Engineer: The target is bacterial large ribosomal subunit protein bL9: MKIILLKDIPKVGKKYDIKNVADGYALNLLIPKGLAQIATSQSEKNIELMKSKDMVERKIQVELLLKNLEVIKTLVINLKEKANEKGHLFAGITKERLVEEIIKTARLNLDPESIILEKPIKEIGEYKVAVEVLGKRAEFAVVVEAK

The starting minibinder is: SEQEERRRRLRRYGRKIIEAVREGDYLDALVLVIRLSDLDDNNDLIQALFDAVFDYIESGMSPEDFEEFERKVNELIEEAKRQ

Here is the predicted structure of the unmutated complex.
């Protein structure tokens, strides 16, 4: 039976794939659970439109990542934090905190996992912090001063 | 010729995509797919190339996974050259 997958199914195929499977598998499992539908001329045309939209969304996301990485290369985050006499911060600056400051300063929404920071920043000073997305790195400056 | 120029372009992009993924430059690989999409109207090829890159990223990224990725890209490029 020729079917169109409506979801990624391990060992069967990807979303929107047109596959031939055993009739019982399609009629008794895949179709009733909304995991596939019967392939017809018209349904194949509708799926092609949906695939085209998914493609456009993929392109847009990649282009936004590229633009964001370029903005990051020139970004400087200035923070004023409570510190003791030796310049040690009362609270460390986490990558989650850096994401918030980047949103405020540059209107960039980054996943905290994209920021390469093994330990929170705990001292005043100047730092270069890397962002890594899909194997590409860019660095931004963080300047931490005492309040 | 126009057809020979297209075949050269497809070969070049296939090689660049494979090398970018070999080096761990996955964003560069996706950019190459986008650039190819601006130059070639084979949407099935472009979709399959995106899928191949993301499937590799979501894999174990072993040497065997990379060999499968490379084989898939070469297969897609060769098929597209015949169209």
């Amino acid at each position: 039976m020729k079917i169109i997958l409506l979801k990624d199914i391990p060992k069967v195929g990807k979303k929107y794939d047109i596959k031939n499977v055993a009739d019982g598998y399609a009629l008794n499992l895949l179709i009733p659970k909304g995991l596939a539908q019967i392939a017809t001329s018209q349904s194949e045309k509708n799926i092609e439109l949906m695939k085209s939209k998914d493609m456009v969304e993929r392109k847009i996301q990649v282009e936004l990542l590229l633009k964001n990485l370029e903005v990051i290369k020139t970004l400087v985050i200035n923070l004023k934090e409570k510190a003791n006499e030796k310049g040690h911060l009362f609270a460390g600056i986490t990558k989650e905190r850096l994401v918030e400051e980047i949103i405020k300063t540059a209107r960039l929404n980054l996943d905290p996992e994209s920021i390469i920071l093994e330990k929170p920043i705990k001292e005043i000073g100047e730092y270069k912090v890397a962002v890594e997305v899909l194997g590409k790195r860019a660095e931004f400056a963080v300047v931490v001063e005492a309040k | 010729s126009e057809q020979e120029e297209r075949r050269r372009r497809l070969r070049r992009y296939g090689r660049k995509i494979i090398e970018a993924v070999r080096e761990g430059d996955y964003l560069d690989a996706l950019v190459l797919v986008i650039r190819l999409s601006d130059l070639d109207d084979n949407n099935d090829l472009i979709q399959a190339l995106f899928d191949a890159v993301f499937d590799y990223i979501e894999s174990g990224m072993s040497p065997e996974d990379f060999e499968e990725f490379e084989r898939k890209v070469n297969e897609l490029i060769e098929e597209a050259k015949r169209q």

Analyst: All structures and binding outcomes here are computed, not measured.

Engineer: What do Y26L, L27A and D28W do in the binder's second helix?

Analyst: They are expected to reduce affinity sharply. Originally, Tyr26 and Leu27 form backbone hydrogen bonds with target Leu134, Leu27 nestles among the target's leucines, and Asp28 pairs with target Lys136. The variant has no reliable pose. Shrinking Leu27 may leave a hydrophobic gap, though its effect isn't isolated.

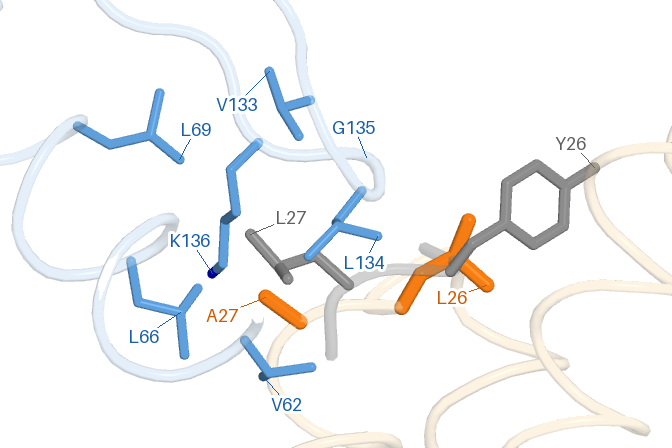
L27A and Y26L near target Leu66, Leu134 and Lys136, with old side chains gray, new ones orange and target residues blue. Only one of the repeated predictions is pictured each time, with dashes for its possible hydrogen bonds; the text follows the consensus of the predictions, so the two can differ.

Engineer: What about V31I and I34L in helix 2, with D55E in helix 3?

Analyst: The modelled interaction gets weaker. Val31 originally rests on target Leu66, Ile34 meets target Lys59 and Val62, and Asp55 pairs with target Lys14. The variant cannot be placed confidently. Since each substitution preserves chemical character, shape may matter here.

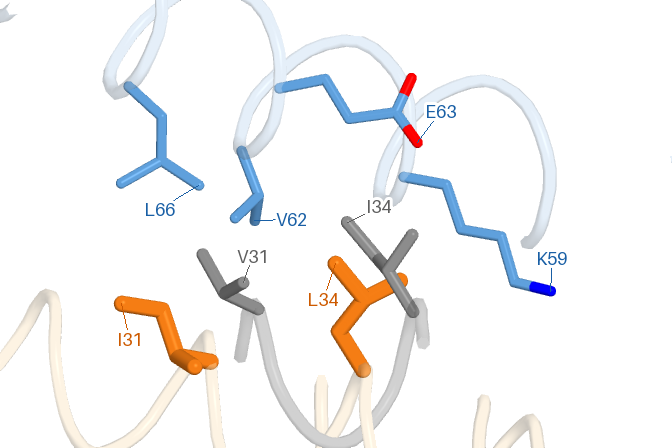
I34L and V31I beside target Lys59, Val62 and Leu66.

Engineer: And F54Y alone, in helix 3?

Analyst: It outperforms in silico and becomes the working design. Phe54 has no stable target contact, while tyrosine grazes target Arg58 and Val62. Binder Asp38 gains a salt bridge to target Lys59, and Gln47 shifts its hydrogen bond from the target's Lys51 backbone to Arg58, so the benefit may be indirect.

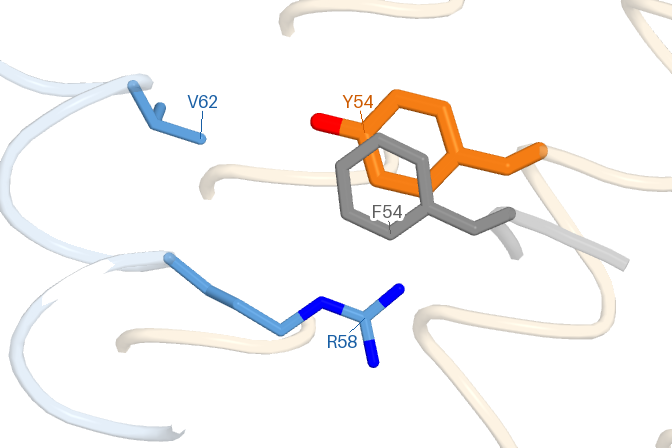
F54Y with target Arg58 and Val62.

Engineer: How do D44R and D51E fare in that helix?

Analyst: They underperform badly in silico. The aspartates form salt bridges with target Lys51 and Arg58, respectively; Arg44 only skims target Glu48, and Glu51 has no lasting partner. Binder Gln47 also loses its bond to Arg58. Contacts gained elsewhere apparently cannot replace this charge matching.

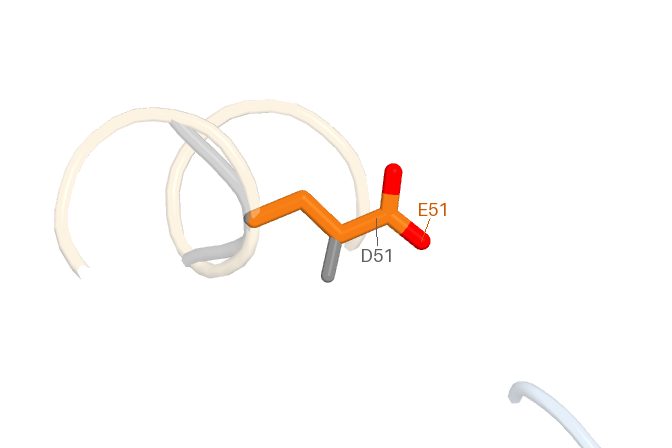
D51E, with the old binder overlaid on the new pose and no target residue near enough to draw.

Engineer: Does D28E matter, back in helix 2?

Analyst: Predicted affinity is essentially unchanged, and Asp28 stays. The longer glutamate loses the salt bridge to target Lys136, suggesting that this pairing is dispensable.

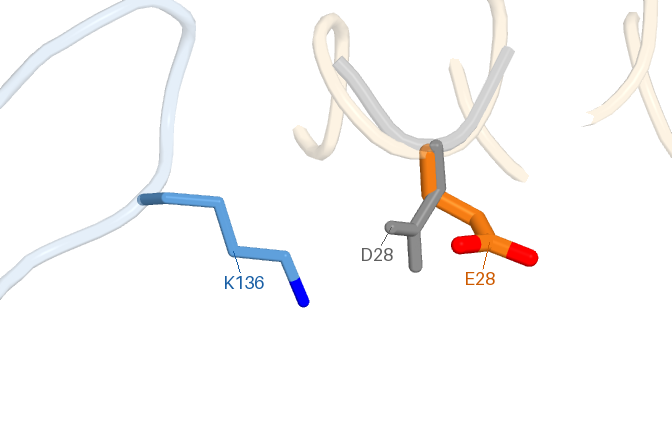
D28E beside target Lys136.

Engineer: Suppose Y26F is paired with D51E?

Analyst: That step is expected to reduce affinity. Phe26 keeps tyrosine's contacts with target Leu134, but the acid at 51 switches from target Arg58 to Lys14. Binder Gln47 also releases Arg58, and Asp38 loses its salt bridge. Those losses seem likelier causes than the missing hydroxyl.

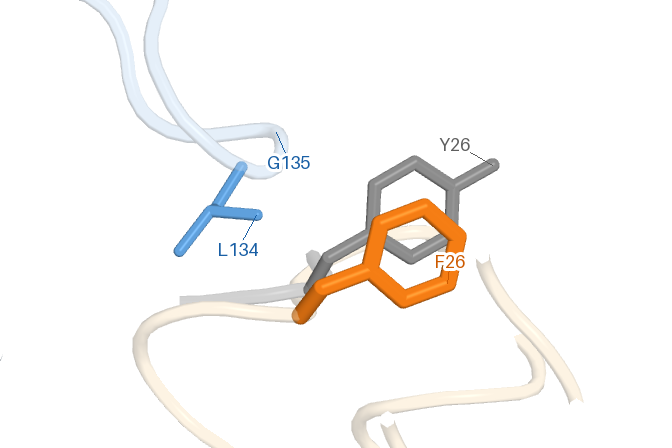
Y26F next to target Leu134 and Gly135.

Engineer: What comes of I46S and Q47N in helix 3?

Analyst: The modelled interaction gets stronger, and both join the working design. Serine still touches target Met55, as isoleucine does. Where glutamine hydrogen-bonds to target Arg58, the shorter asparagine engages it through both side chain and backbone, and also bonds to the target's Lys51 backbone. This network may explain the gain, but neither substitution is tested alone.

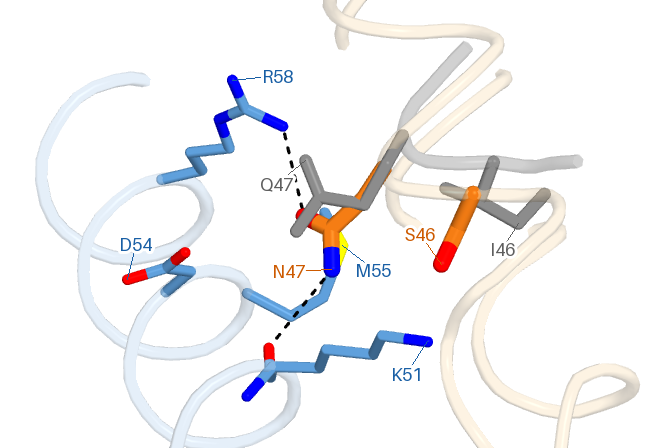
Q47N and I46S among target Lys51, Met55 and Arg58.

Engineer: And D28E together with L30V in helix 2?

Analyst: The pair underperforms heavily in silico. Glu28 again loses target Lys136, which binder Asp25 picks up, while Val30 touches target Val62 as leucine does. D28E's earlier neutrality casts suspicion on the smaller, branched valine, but the contacts don't explain so large a drop.

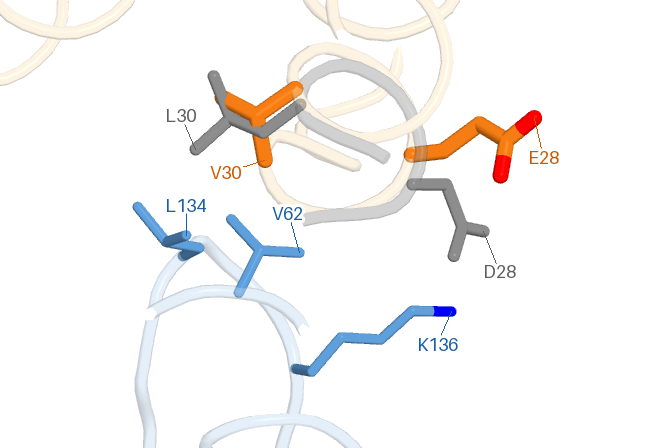
L30V and D28E with target Val62, Leu134 and Lys136.

Engineer: How about L27I, I34V and N47E, across both helices?

Analyst: Expected affinity falls steeply, and no dependable pose emerges. The step alters the hydrophobic contacts of Leu27 and Ile34 along with Asn47's hydrogen bonds to target Lys51 and Arg58, so the cause is unresolved.

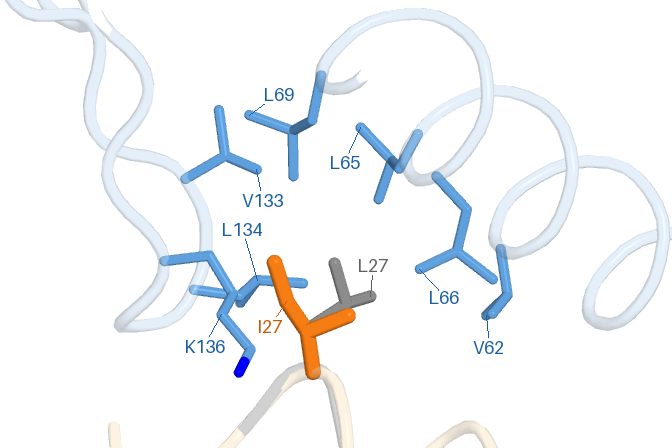
L27I overlaid on the earlier pose, near target Leu65, Leu66 and Leu134.

Engineer: What follows from I34D, D44Y and Y54I?

Analyst: A much weaker modelled interaction, with no trustworthy placement. Aspartate puts a charge where Ile34 meets target Val62 and Lys59, Tyr44 cannot keep the salt bridge to target Lys51, and Ile54 replaces a ring that brushes target Leu134. Burying a charge could be costly, though any of these may contribute.

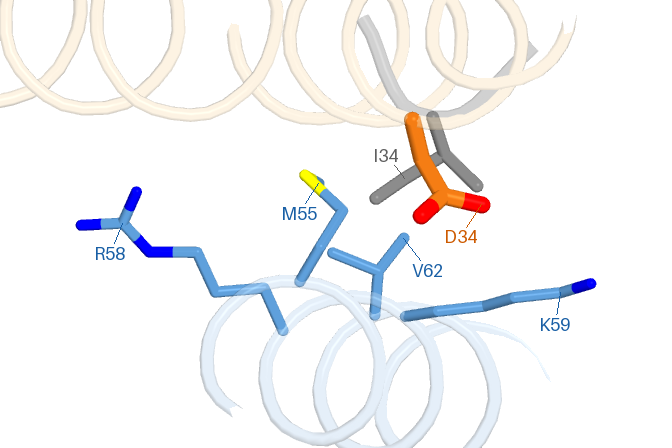
I34D superimposed on the earlier pose, beside target Lys59 and Val62.

Engineer: And I34Y, D44P and S46Y?

Analyst: These are expected to reduce affinity greatly, and the pose is uncertain. Bulky rings might crowd target Lys59 and Val62, where Ile34 fits, and target Met55, where Ser46 sits. Proline removes the acid facing target Lys51 and may disturb helix 3.

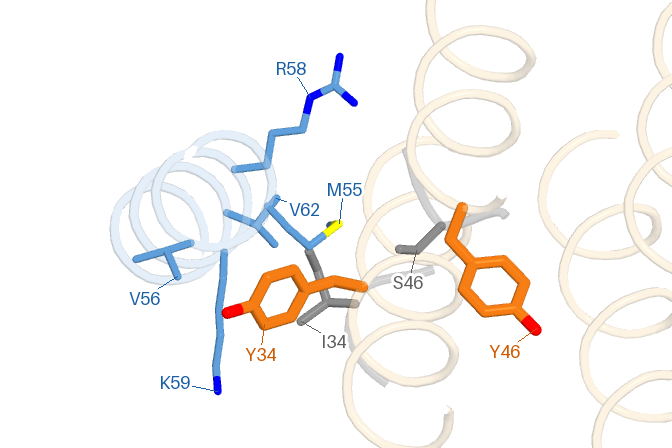
I34Y and S46Y placed on the earlier pose, near target Met55, Lys59 and Val62.

Engineer: What happens with Y26R, I34V and N43V?

Analyst: Together they are expected to enhance affinity, and all enter the working design. Arg26 retains the backbone bond to target Leu134, and Val34 still meets target Lys59 and Val62. In helix 3, Val43 keeps target Lys51 but leaves Met55. Binder Asp25 takes over target Lys136 from Asp28, and Asp38 regains target Lys59. Those salt bridges may help, but no single substitution can be credited.

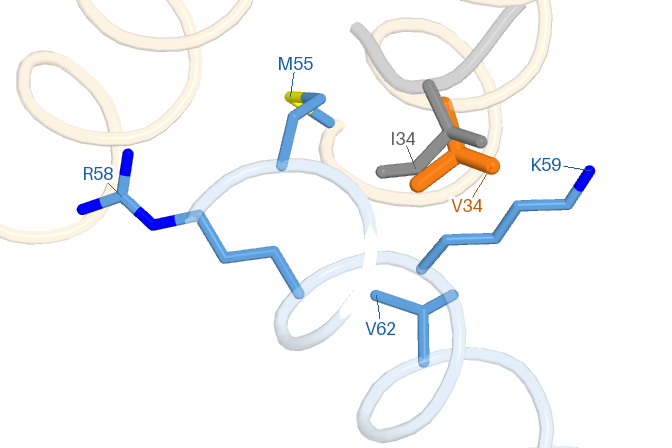
I34V amid target Met55, Arg58, Lys59 and Val62.

Engineer: What does D25S do in the loop before helix 2?

Analyst: It performs about equally in silico, so Asp25 remains. Serine gives up the salt bridge to target Lys136 and only brushes that region. Binder Asp28 resumes the pairing, suggesting the acids can cover for each other.

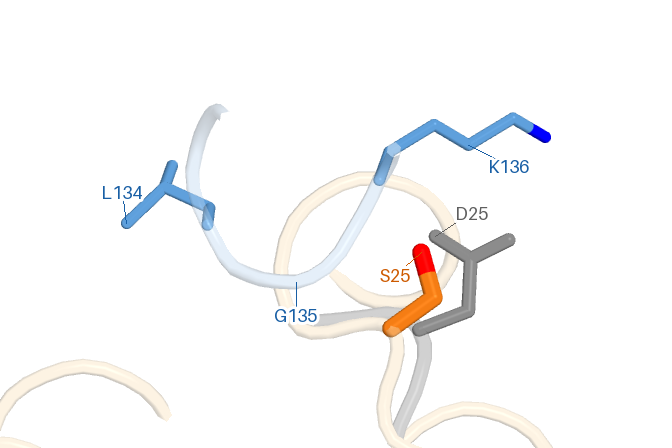
D25S alongside target Leu134, Gly135 and Lys136.

Engineer: And N47F in helix 3?

Analyst: The modelled interaction holds about level, and Asn47 stays. Phenylalanine loses the side-chain hydrogen bonds but keeps the backbone bond to target Arg58 and spreads across target Tyr16, Lys51, Asp54, Met55 and Arg58. Broader packing plausibly offsets the polar losses.

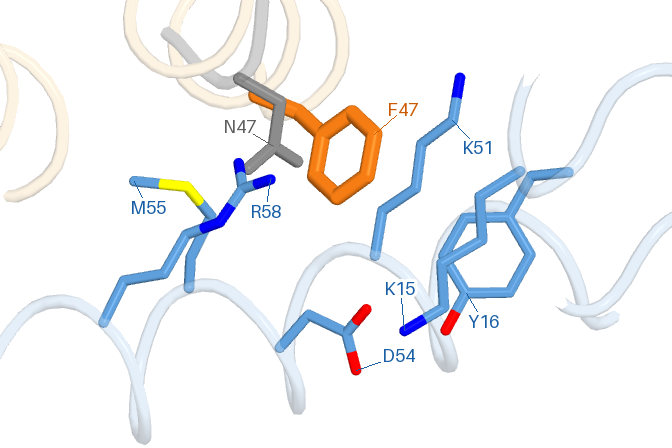
N47F among target Tyr16, Lys51, Met55 and Arg58.

Engineer: How do L27F and L30Y fare in helix 2?

Analyst: They underperform by a wide margin in silico. Phe27 still reaches target Leu65 and Leu66, but both it and Arg26 lose their backbone bonds to target Leu134. Tyr30 leans on Leu134, which Leu30 only grazes. The larger rings may push the backbones apart.

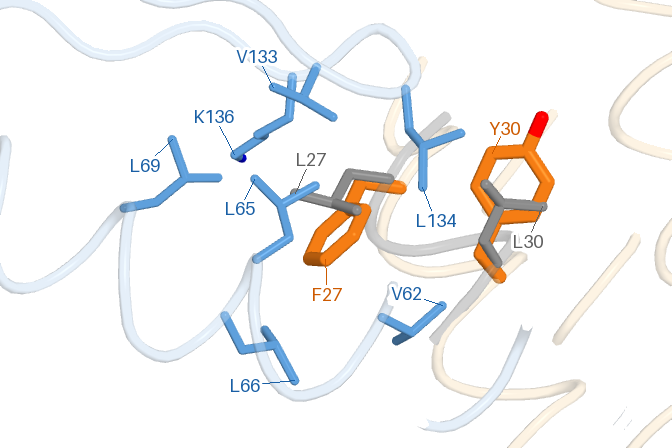
L27F and L30Y near target Leu65, Leu66 and Leu134.

Engineer: What about S37P and D38R, further along that helix?

Analyst: The modelled interaction gets far weaker. Pro37 loses serine's contact with target Met55, and position 38 trades its salt bridge with target Lys59 for one with Glu63. Proline lacks the amide hydrogen that helices use, so distortion is one possible cause.

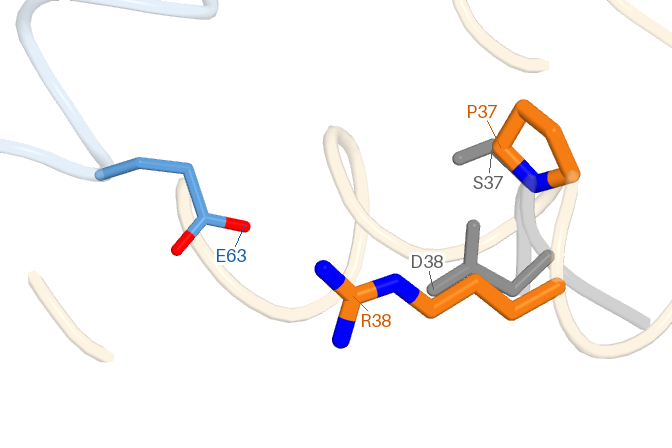
D38R and S37P with target Glu63, the old binder overlaid on the new pose.

Engineer: And L27I with F50L?

Analyst: They are expected to reduce affinity substantially, leaving no convincing pose. Leu27 normally fits among the target's leucines, while Phe50 in helix 3 lies against target Arg58 and Val62. Altered branching, loss of the ring, or both could spoil the fit.

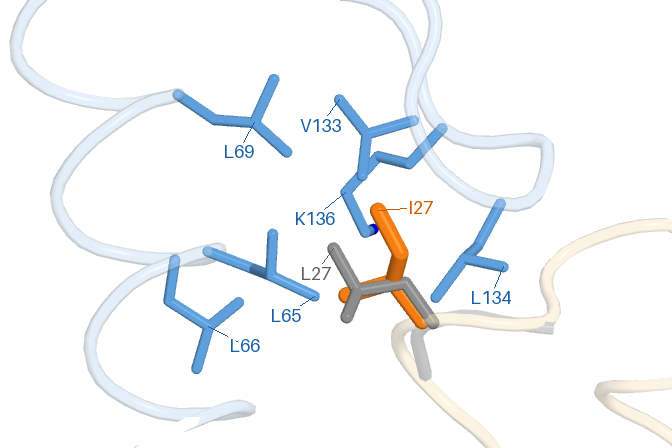
L27I mapped onto the earlier pose, beside target Leu65, Leu66 and Leu134.

Engineer: Which design comes out best overall?

Analyst: The one carrying Y26R, I34V, N43V, I46S, Q47N and F54Y, which far outperforms the start in silico and has a confidently predicted interface: SEQEERRRRLRRYGRKIIEAVREGDRLDALVLVVRLSDLDDNVDLSNALFDAVYDYIESGMSPEDFEEFERKVNELIEEAKRQ

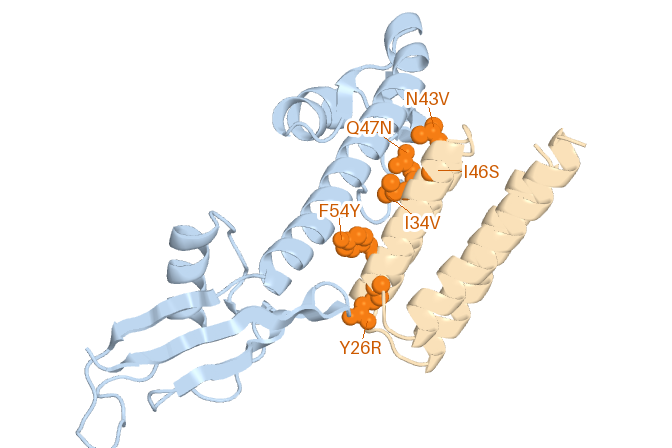
The whole complex, with the target pale blue, the binder pale orange and substituted side chains as orange spheres.

Engineer: So what does this target want from a binder?

Analyst: In helix 2, the predictions favor Leu27 against target Leu65, Leu66 and Leu134, with backbone bonds from positions 26 and 27 to Leu134. Position 26 accepts tyrosine or arginine. Compact hydrophobic Val31 and Val34 cover the target's helix, as does Phe50 from helix 3, while the small Ser37 and Ser46 meet target Met55.

Around that core, they favor acids facing the target's positive charges: Asp38 for Lys59, Asp44 for Lys51, Asp51 for Arg58, and Asp25 or Asp28 for Lys136. Position 47 can use asparagine's hydrogen bonds or phenylalanine's packing, and position 54 favors tyrosine, which ends up hydrogen-bonded to target Gln61.

The predictions argue against replacing Leu27, Leu30 or Phe50, putting charge or bulk at 34, lengthening Asp51, reversing the acids, or adding helical prolines. Those cautions come from combined substitutions, so each is tentative on its own.